# Interface review of an antibody Fv against a bacterial ABM domain-containing protein

Target, a bacterial ABM domain-containing protein: MFRVIYEWRVPVDKMDEFQKVWRSTTDSIHHTVEGALGSFMLNSIEKPEKVLTIAKWRSRQDWELFWENSNPEKMQKMREIAERISVESFDEIEDRTKS

Starting Fv, numbered sequentially along each chain: VH: EVQLVQSGAEVKKPGESLKISCKGSGYTFTSFNIGWVRQMPGKGLEWMGIIDPKKSLTRYSPSFQGQVTISADKSITTAYLQWSSLKASDTAMYYCARGRALPSTGFDHWGQGTLVTVSS VL: DIVMTQTPLSSPVTLGQPASISCRSSQSLVTVWGINLLYWLQQRPGQPPRLLIYEASNRFSGVPDRFSGSGAGTDFTLKISRVEAEDVGVYYCMQKMFGLITFGGGTKVEIK

In silico complex, binder last:
């Protein structure tokens, strides 16, 4: 599996709005983009404006096509609320979490 | 040091098959795509296709779909370009190149090229 | 397909003088992240292409600072501030928007 981690800076008073927009965006991507397998969101306890969204993808190529062909509508609202600090891609070596 | 080392020059006749290779070293092979680019004598560059070697997922330029096969063997860090039946118009230099999307560097390292000559 | 148009086709330049190469795309090359998927390559005589500039304006590792890229959207420029003998060759722009890669027709830089 392939993972992508997006780091965001979200104003504290916009956090609820950001979460709602992210939920709608990730659901749209999951239903419409080949190889998109969903995302989850983390908010840092120590740094209240820091948010990570962690996407799961079938392959690196599926994500690269999405990233480089980015549909403005799918991501536009999130960028209106928050600043994207970084994007980093990962090969998932092993998942030993319980489901 | 990142290197892409291609197989040597080929002289072939029309109708023959051919498989040329591109061996990557000095990096994690499965973390990058490998693309193939044709340069006909005295002409510019033409993208042929690209492969994600981890999943063997390929995409072809519309101009080359059905004309060639791109494949990879990740156990020996090698990508391949293959023709089932060569034509004289396949005479060209063929380059492999690796690429990534973060940062989006396009093709950041290139092989030395493989000259393919197809004549009767 | 996105058509990439380079001008000039040939740029004879006096050694030590600047050179400027234009690339225009038939469609915008900017992603929603503000990244321009535009690249500049150099091909010296008898050599494979080499990456000079990625994402329109970033110099790749080992590329001399006399090379610079600028532009956004559909109009892009590669500049060489002071042309040296080793800069002779053909320069290509490249795009990879929508997962399809196309090249400009090339610009030959030569010393006059």
């Amino acid at each position: 599996m392939f993972r992508v981690i997006y780091e965001w800076r979200v104003p504290v008073d916009k956090m609820d709005e950001f979460q709602k927009v992210w939920r709608s965006t990730t659901d749209s991507i999951h239903h419409t983009v080949e190889g998109a397998l969903g995302s989850f969101m983390l908010n840092s306890i120590e740094k209240p404006e820091k948010v990570l969204t962690i996407a799961k993808w079938r392959s690196r190529q599926d994500w690269e096509l999405f990233w480089e062909n980015s549909n403005p509508e799918k991501m536009q609202k999130m960028r209106e609320i928050a600043e994207r600090i970084s994007v980093e891609s990962f090969d998932e070596i092993e998942d030993r979490t319980k489901s | 040091e990142v290197q892409l080392v291609q197989s040597g020059a080929e002289v072939k006749k029309p109708g023959e098959s051919l498989k040329i290779s591109c061996k990557g070293s000095g990096y994690t092979f499965t973390s990058f795509n490998i693309g193939w680019v044709r340069q006909m004598p005295g002409k510019g560059l033409e993208w042929m296709g690209i492969i994600d070697p981890k999943k063997s997922l390929t995409r072809y330029s519309p101009s080359f779909q059905g004309q060639v096969t791109i494949s990879a063997d990740k156990s020996i860090t090698t990508a391949y370009l293959q023709w089932s039946s060569l034509k004289a118009s396949d005479t060209a230099m063929y380059y492999c190149a690796r690429g990534r999307a973060l940062p989006s560097t396009g093709f950041d390292h290139w092989g030395q090229g493989t000259l393919v000559t197809v004549s009767s | 397909d996105i058509v990439m148009t380079q001008t000039p086709l040939s740029s004879p330049v006096t050694l030590g003088q600047p050179a400027s190469i234009s690339c225009r795309s038939s469609q915008s090359l900017v992603t929603v992240w503000g990244i321009n998927l535009l690249y500049w390559l150099q091909q010296r005589p008898g050599q494979p292409p080499r990456l000079l500039i990625y994402e329109a304006s970033n110099r790749f590792s080992g590329v001399p600072d006399r090379f610079s890229g600028s532009g956004a959207g559909t109009d892009f420029t590669l500049k060489i501030s002071r042309v040296e003998a080793e800069d002779v060759g053909v320069y290509y722009c490249m795009q990879k928007m929508f997962g399809l890669i196309t090249f400009g027709g090339g610009t030959k830089v030569e010393i006059k």

All structures and binding outcomes described here were computed predictions, and none was measured.

## The VH loops and target R60 to E68

The first variant was VH N33L in CDR-H1, where the asparagine had hydrogen-bonded to target R60 and E64. It scored below the starting design, which remained the incumbent. No reliable bound arrangement emerged for it. A leucine side chain cannot form hydrogen bonds, so the swap probably left those charged target residues facing a hydrocarbon.

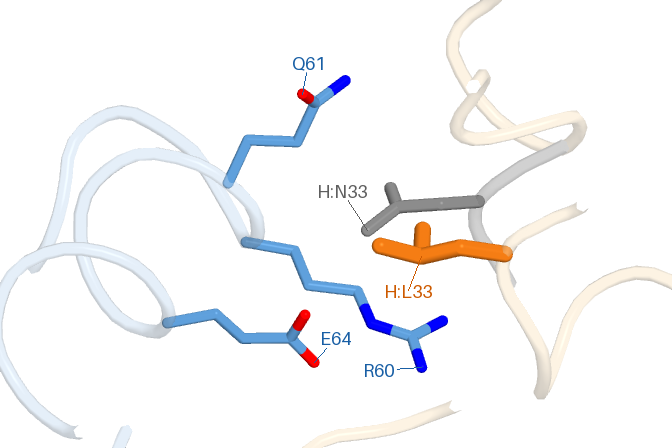
VH N33L is shown with the old side chain in gray, the new one in orange and target R60, Q61 and E64 in blue. These views use one predicted model apiece and draw its polar contacts as dashes; the description keeps to bonds found in a majority of the models.

VH I51S+L102Q changed a CDR-H2 isoleucine that grazed target Q61 and a CDR-H3 leucine that nestled against target W63, W67, V87 and E88. The pair was predicted to weaken binding, and its placement on the target was uncertain. Polar glutamine may have suited that largely hydrophobic patch poorly, or serine may have loosened the support for CDR-H2. The effects could not be separated.

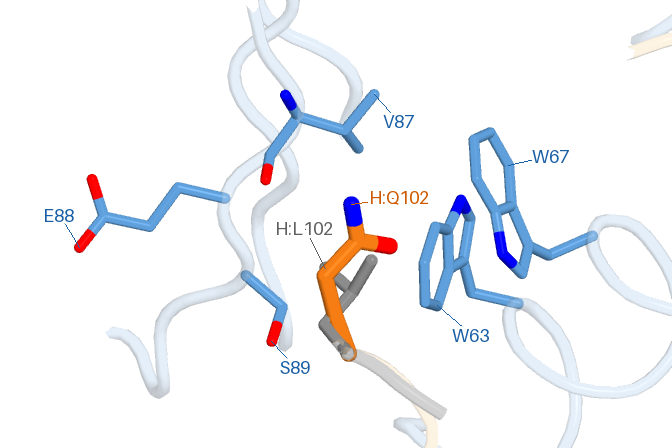
VH L102Q is overlaid on the earlier design's pose, among target W63, W67, V87, E88 and S89.

In CDR-H2, VH D52N replaced an aspartate that formed a salt bridge with target R60 and rested against Q61. The variant came out behind in the prediction, with no dependable picture of its contacts. Asparagine keeps nearly the same shape but drops the negative charge, which suggested that the charge itself mattered.

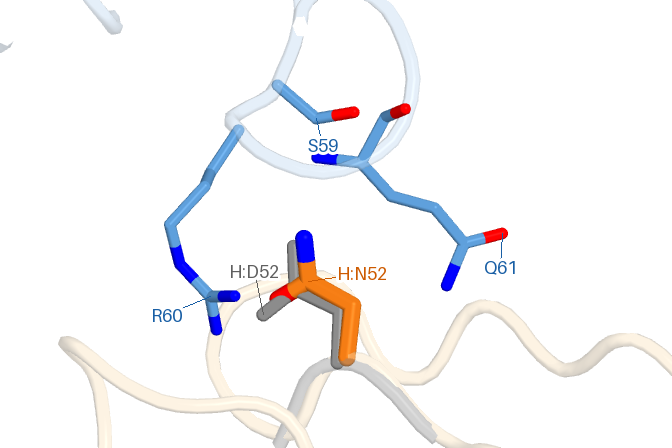
VH D52N is superimposed on the earlier design's pose beside target S59, R60 and Q61.

VH S104R exchanged a CDR-H3 serine that hydrogen-bonded to target E68. It was predicted to impair binding, and the complex was poorly defined. Although arginine could in principle pair with the glutamate, its long side chain may not have fitted where the serine sat.

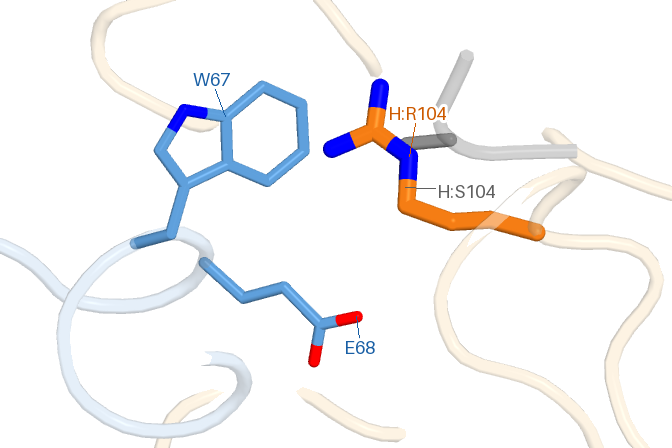
VH S104R appears next to target W67 and E68.

VH D52L put a hydrophobic side chain in place of the aspartate that paired with target R60 and touched Q61. It scored below the incumbent and yielded no trustworthy pose. With both a polar and a nonpolar neutral replacement falling behind, loss of the salt bridge was the simplest shared explanation.

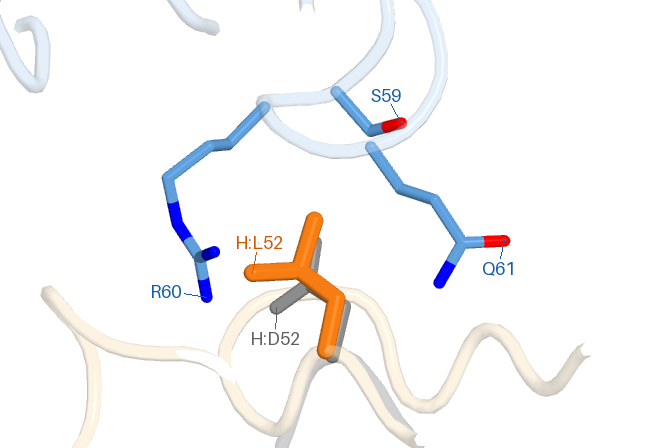
VH D52L is laid onto the earlier design's pose with target S59, R60 and Q61.

## The VL loops and the target loop from E68 to N71

VL F98N altered CDR-L3, where the phenylalanine lay against target N69 and hydrogen-bonded to it through its own backbone. The swap was predicted to strengthen binding, and this variant became the incumbent. The asparagine hydrogen-bonded to target N69 and S70, including the backbone of S70, while its main chain paired with that of target E68. Neighbouring VL M97 also settled against target N69 and S70. A small amide apparently matched this polar loop better than an aromatic ring did.

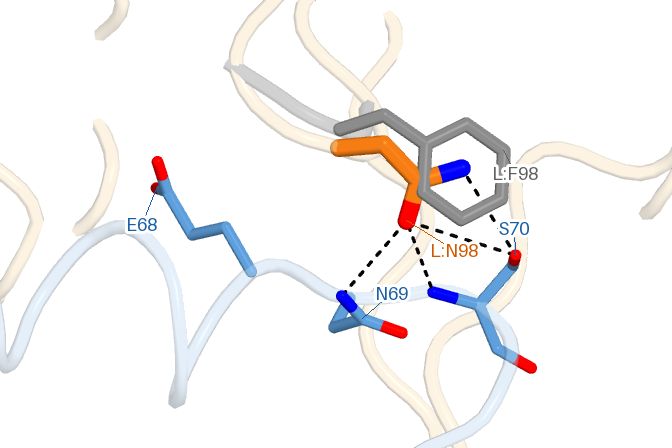
VL F98N is drawn with target E68, N69 and S70.

Nearby, VL K96G removed a lysine that ran alongside target E68 and formed a salt bridge with it. This variant scored far below the incumbent and could not be placed with confidence. Glycine offers neither the charge nor the contact surface of lysine, and its flexibility may also have unsettled CDR-L3.

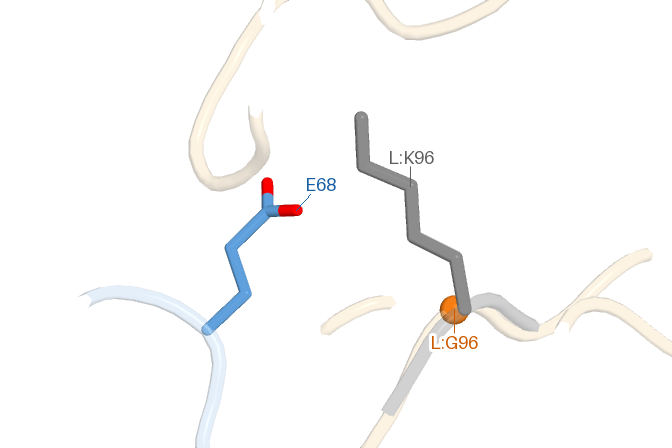
VL K96G is overlaid on the earlier design's pose opposite target E68.

In CDR-L1, VL V32N replaced a valine that touched target P72 and Q76 and whose backbone hydrogen-bonded to target R79. Predicted binding was essentially unchanged, so the swap was not kept. The asparagine retained the bond to R79 and traded the valine's packing for a main-chain hydrogen bond with target N69. The gain and the loss may have roughly cancelled.

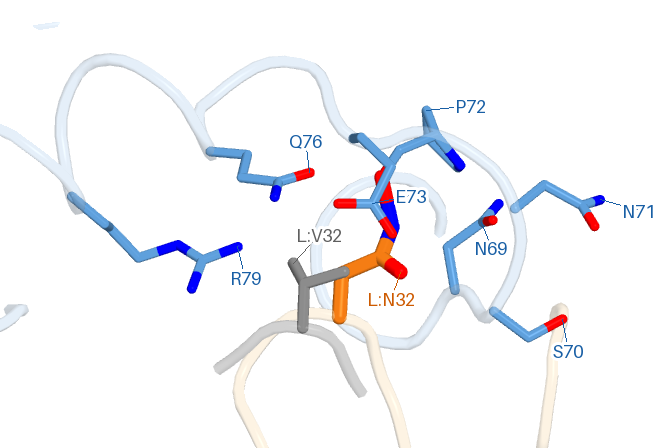
VL V32N is shown with target N69, S70, N71, P72, E73, Q76 and R79.

## CDR-H2 and CDR-H3 along the target helix

VH R59Q+R100A replaced two arginines: R59 had leaned on target Q61 and L65, while R100 had only brushed target R60 and E64. The variant came out far behind in the prediction, without a well-defined complex. Removing positive charge near target E64 may have contributed, as may lost packing along the helix, but neither swap could be blamed individually.

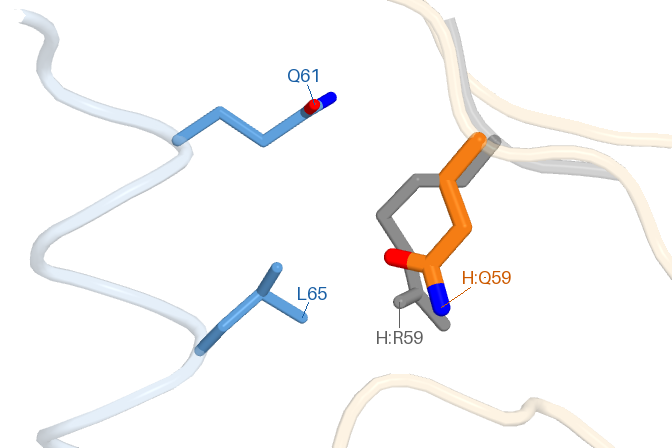
VH R59Q is pictured beside target Q61 and L65.

VH S104R was then tried in the background carrying VL F98N, where the serine still hydrogen-bonded to target E68. Here it was predicted to weaken binding sharply. Again no credible pose emerged, consistent with arginine being too bulky for this position in either background.

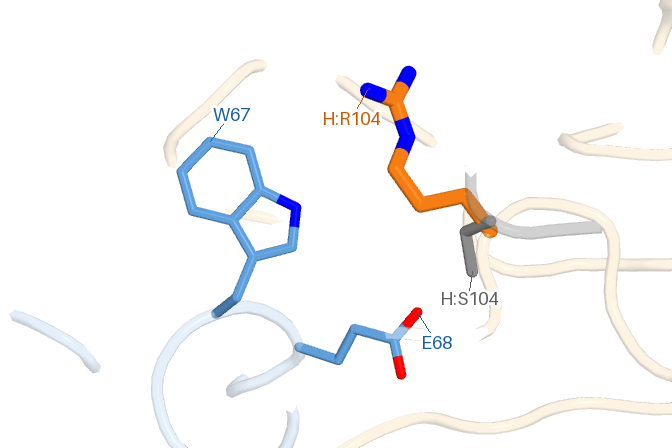
VH S104R is superimposed on the earlier design's pose near target W67 and E68.

VH S104D replaced the same serine, the hydrogen-bond partner of target E68, with a short acidic residue. It scored about level with the incumbent and was not carried forward. The aspartate sat close to the like charge of E68. Elsewhere, VH A101 shifted from target E68 to W63, VL W33 reached target Y6, and VH D52 lost its contacts with target Q61. These changes did not clearly explain why the repulsion was tolerated, but size seemed to matter more than charge here.

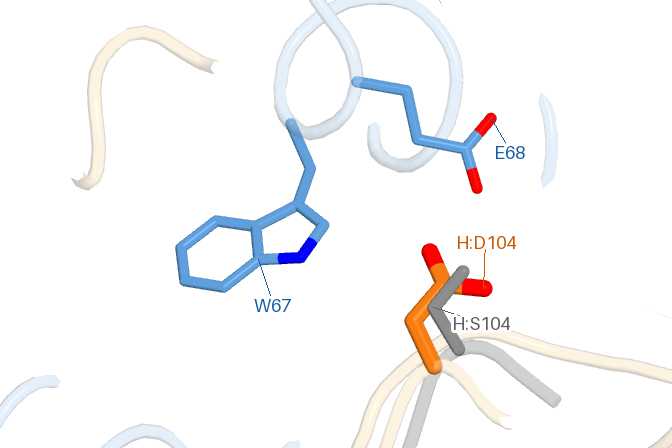
VH S104D is drawn alongside target W67 and E68.

VH R100N changed only the CDR-H3 arginine that skimmed target R60 and E64. It was predicted to impair binding. The asparagine made no lasting contact with the target, and adjacent VH A101 lost both its backbone hydrogen bond to target E64 and its packing against E68. VL N98 also stopped resting on target N69. The arginine therefore probably acted indirectly, by holding CDR-H3 in shape.

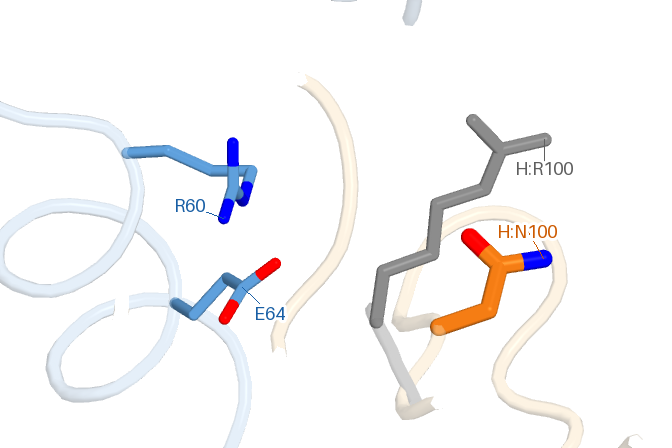
VH R100N appears with target R60 and E64.

## The surfaces around target W67 and Q61

VH L57H + VL W33D altered both chains. The CDR-H2 leucine had hydrogen-bonded through its backbone to target Q61, and the CDR-L1 tryptophan had lain against target W67, M75, R79 and R84. The pair came out ahead in the prediction and became the incumbent.

VH H57 packed against target Q61, while VL D33 kept contact with target W67 and formed a salt bridge with R84. VL V32 gained packing against target F66 and W67 and a main-chain bond with N69. In exchange, VH F32 lost its backbone bond to target R60, and VH D52 let go of Q61. An acid beside the target's arginines was a plausible source of the gain, although neither swap was tested alone.

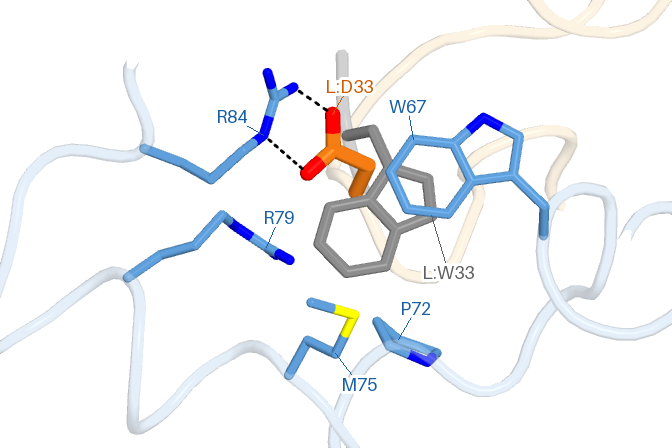
VL W33D is shown among target W67, P72, M75, R79 and R84.

VH A101I enlarged a CDR-H3 alanine that sat against target E64 and E68. The prediction hardly moved, and the alanine was retained. Isoleucine touched target R60, W63 and E64, and VH R59 gained a salt bridge with E64, but VH L102 lost contact with target W67. The extra bulk seemed to redistribute contacts without a net benefit.

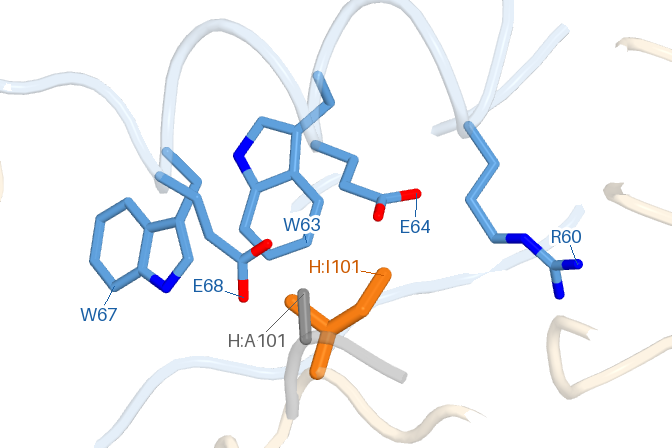
VH A101I is pictured with target R60, W63, E64, W67 and E68.

VL T31N replaced a CDR-L1 threonine that rested on target E68. It was predicted to improve binding and took over as the incumbent. The asparagine hydrogen-bonded to the backbone of target W67, while VL M97 picked up contact with target E68 and VH A101 lost it. The amide's longer reach probably gave access to a main-chain group that threonine had not engaged.

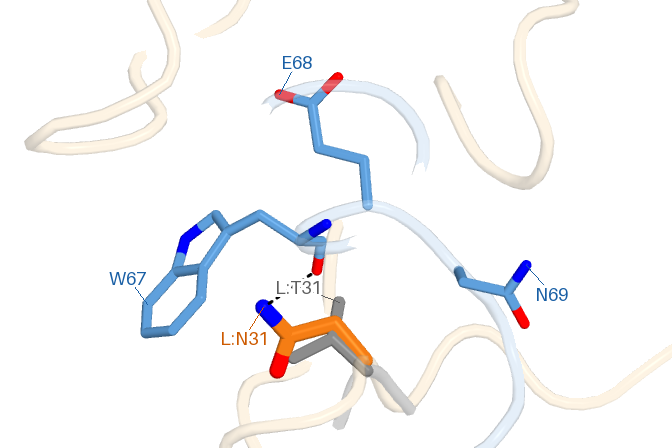
VL T31N is drawn next to target W67, E68 and N69.

## The helix face at target Q61 and L65

VH H57S + VL G99A changed the histidine lying against target Q61 and a CDR-L3 glycine in marginal contact with target L65. The combination scored below the incumbent. The serine hydrogen-bonded to Q61, and the alanine only grazed target L65 and E68. Meanwhile, VH R59 lost its hydrogen bond to Q61, and VH S104 its bond to E68. The serine may have competed with VH R59, or the added methyl may have disturbed the neighbouring loops; the variant could not distinguish these possibilities.

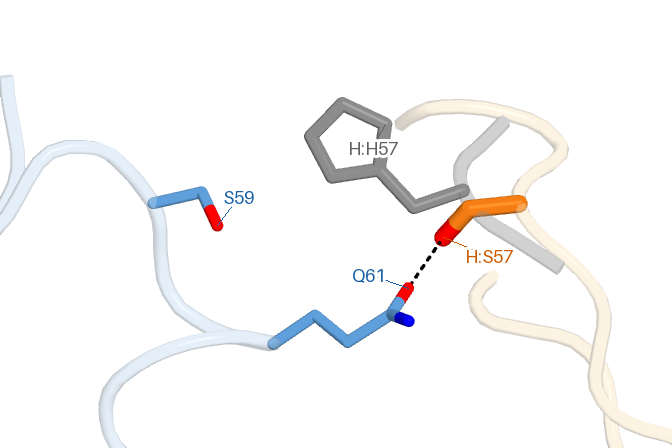
VH H57S appears beside target S59 and Q61.

VH R59D reversed the charge of the arginine that hydrogen-bonded to target Q61 and lay along L65. It was predicted to impair binding severely, leaving no reliable pose to inspect. Aspartate was probably too short to preserve those contacts and may have been repelled by target E64. The earlier variant containing VH R59Q had also fallen far behind, consistent with a need for arginine's length or charge.

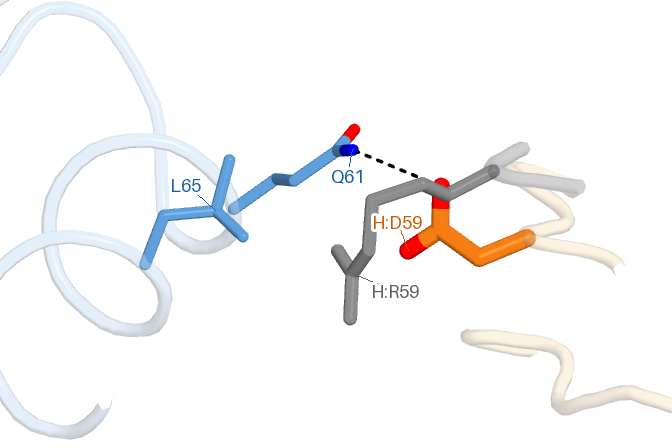
VH R59D is shown with target Q61 and L65.

## The whole interface

The best design overall carried VH L57H and VL T31N+W33D+F98N. It scored far above the starting Fv, although confidence in its predicted interface was only moderate.

Its sequence: VH: EVQLVQSGAEVKKPGESLKISCKGSGYTFTSFNIGWVRQMPGKGLEWMGIIDPKKSHTRYSPSFQGQVTISADKSITTAYLQWSSLKASDTAMYYCARGRALPSTGFDHWGQGTLVTVSS VL: DIVMTQTPLSSPVTLGQPASISCRSSQSLVNVDGINLLYWLQQRPGQPPRLLIYEASNRFSGVPDRFSGSGAGTDFTLKISRVEAEDVGVYYCMQKMNGLITFGGGTKVEIK

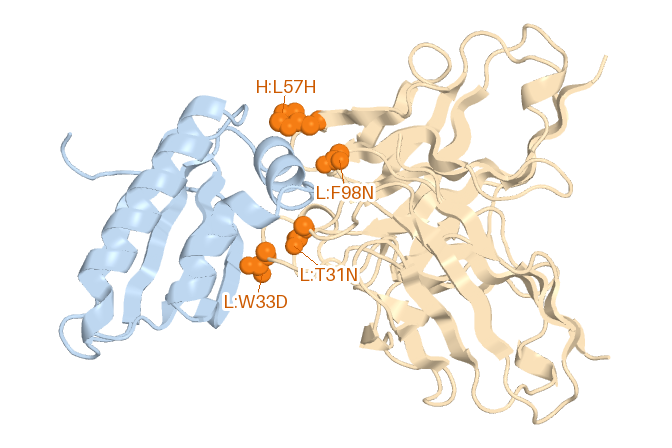
The whole final complex is shown with the target in pale blue, the binder in pale orange and the side chains that differ from the start as orange spheres.

Along the target helix, the predictions favored polar and charged partners: an amide at VH 33 for target R60 and E64, an acid at VH 52 for target R60, and arginine at VH 59 for target Q61 and L65. Arginine was also preferred at VH 100, despite little direct contact. Leucine at VH 102 covered the hydrophobic patch at target W63, W67 and V87, though it was only ever changed alongside another residue.

Around the target loop, the predictions strongly favored keeping lysine at VL 96 opposite target E68. They also favored asparagines at VL 31 and VL 98, which hydrogen-bonded to the target's backbone. Aspartate at VL 33, facing target R84, and histidine at VH 57, against target Q61, were favored as a pair.

The changes to avoid, by these predictions, were leucine at VH 33, neutral residues at VH 52, an acid at VH 59, asparagine at VH 100, glycine at VL 96 and bulky arginine at VH 104, where short side chains were preferred. The pairs VH I51S+L102Q, VH R59Q+R100A and VH H57S + VL G99A were also disfavored. Overall, the predictions favored preserving the charged partners of target R60 and E68 while presenting compact polar side chains to the target loop.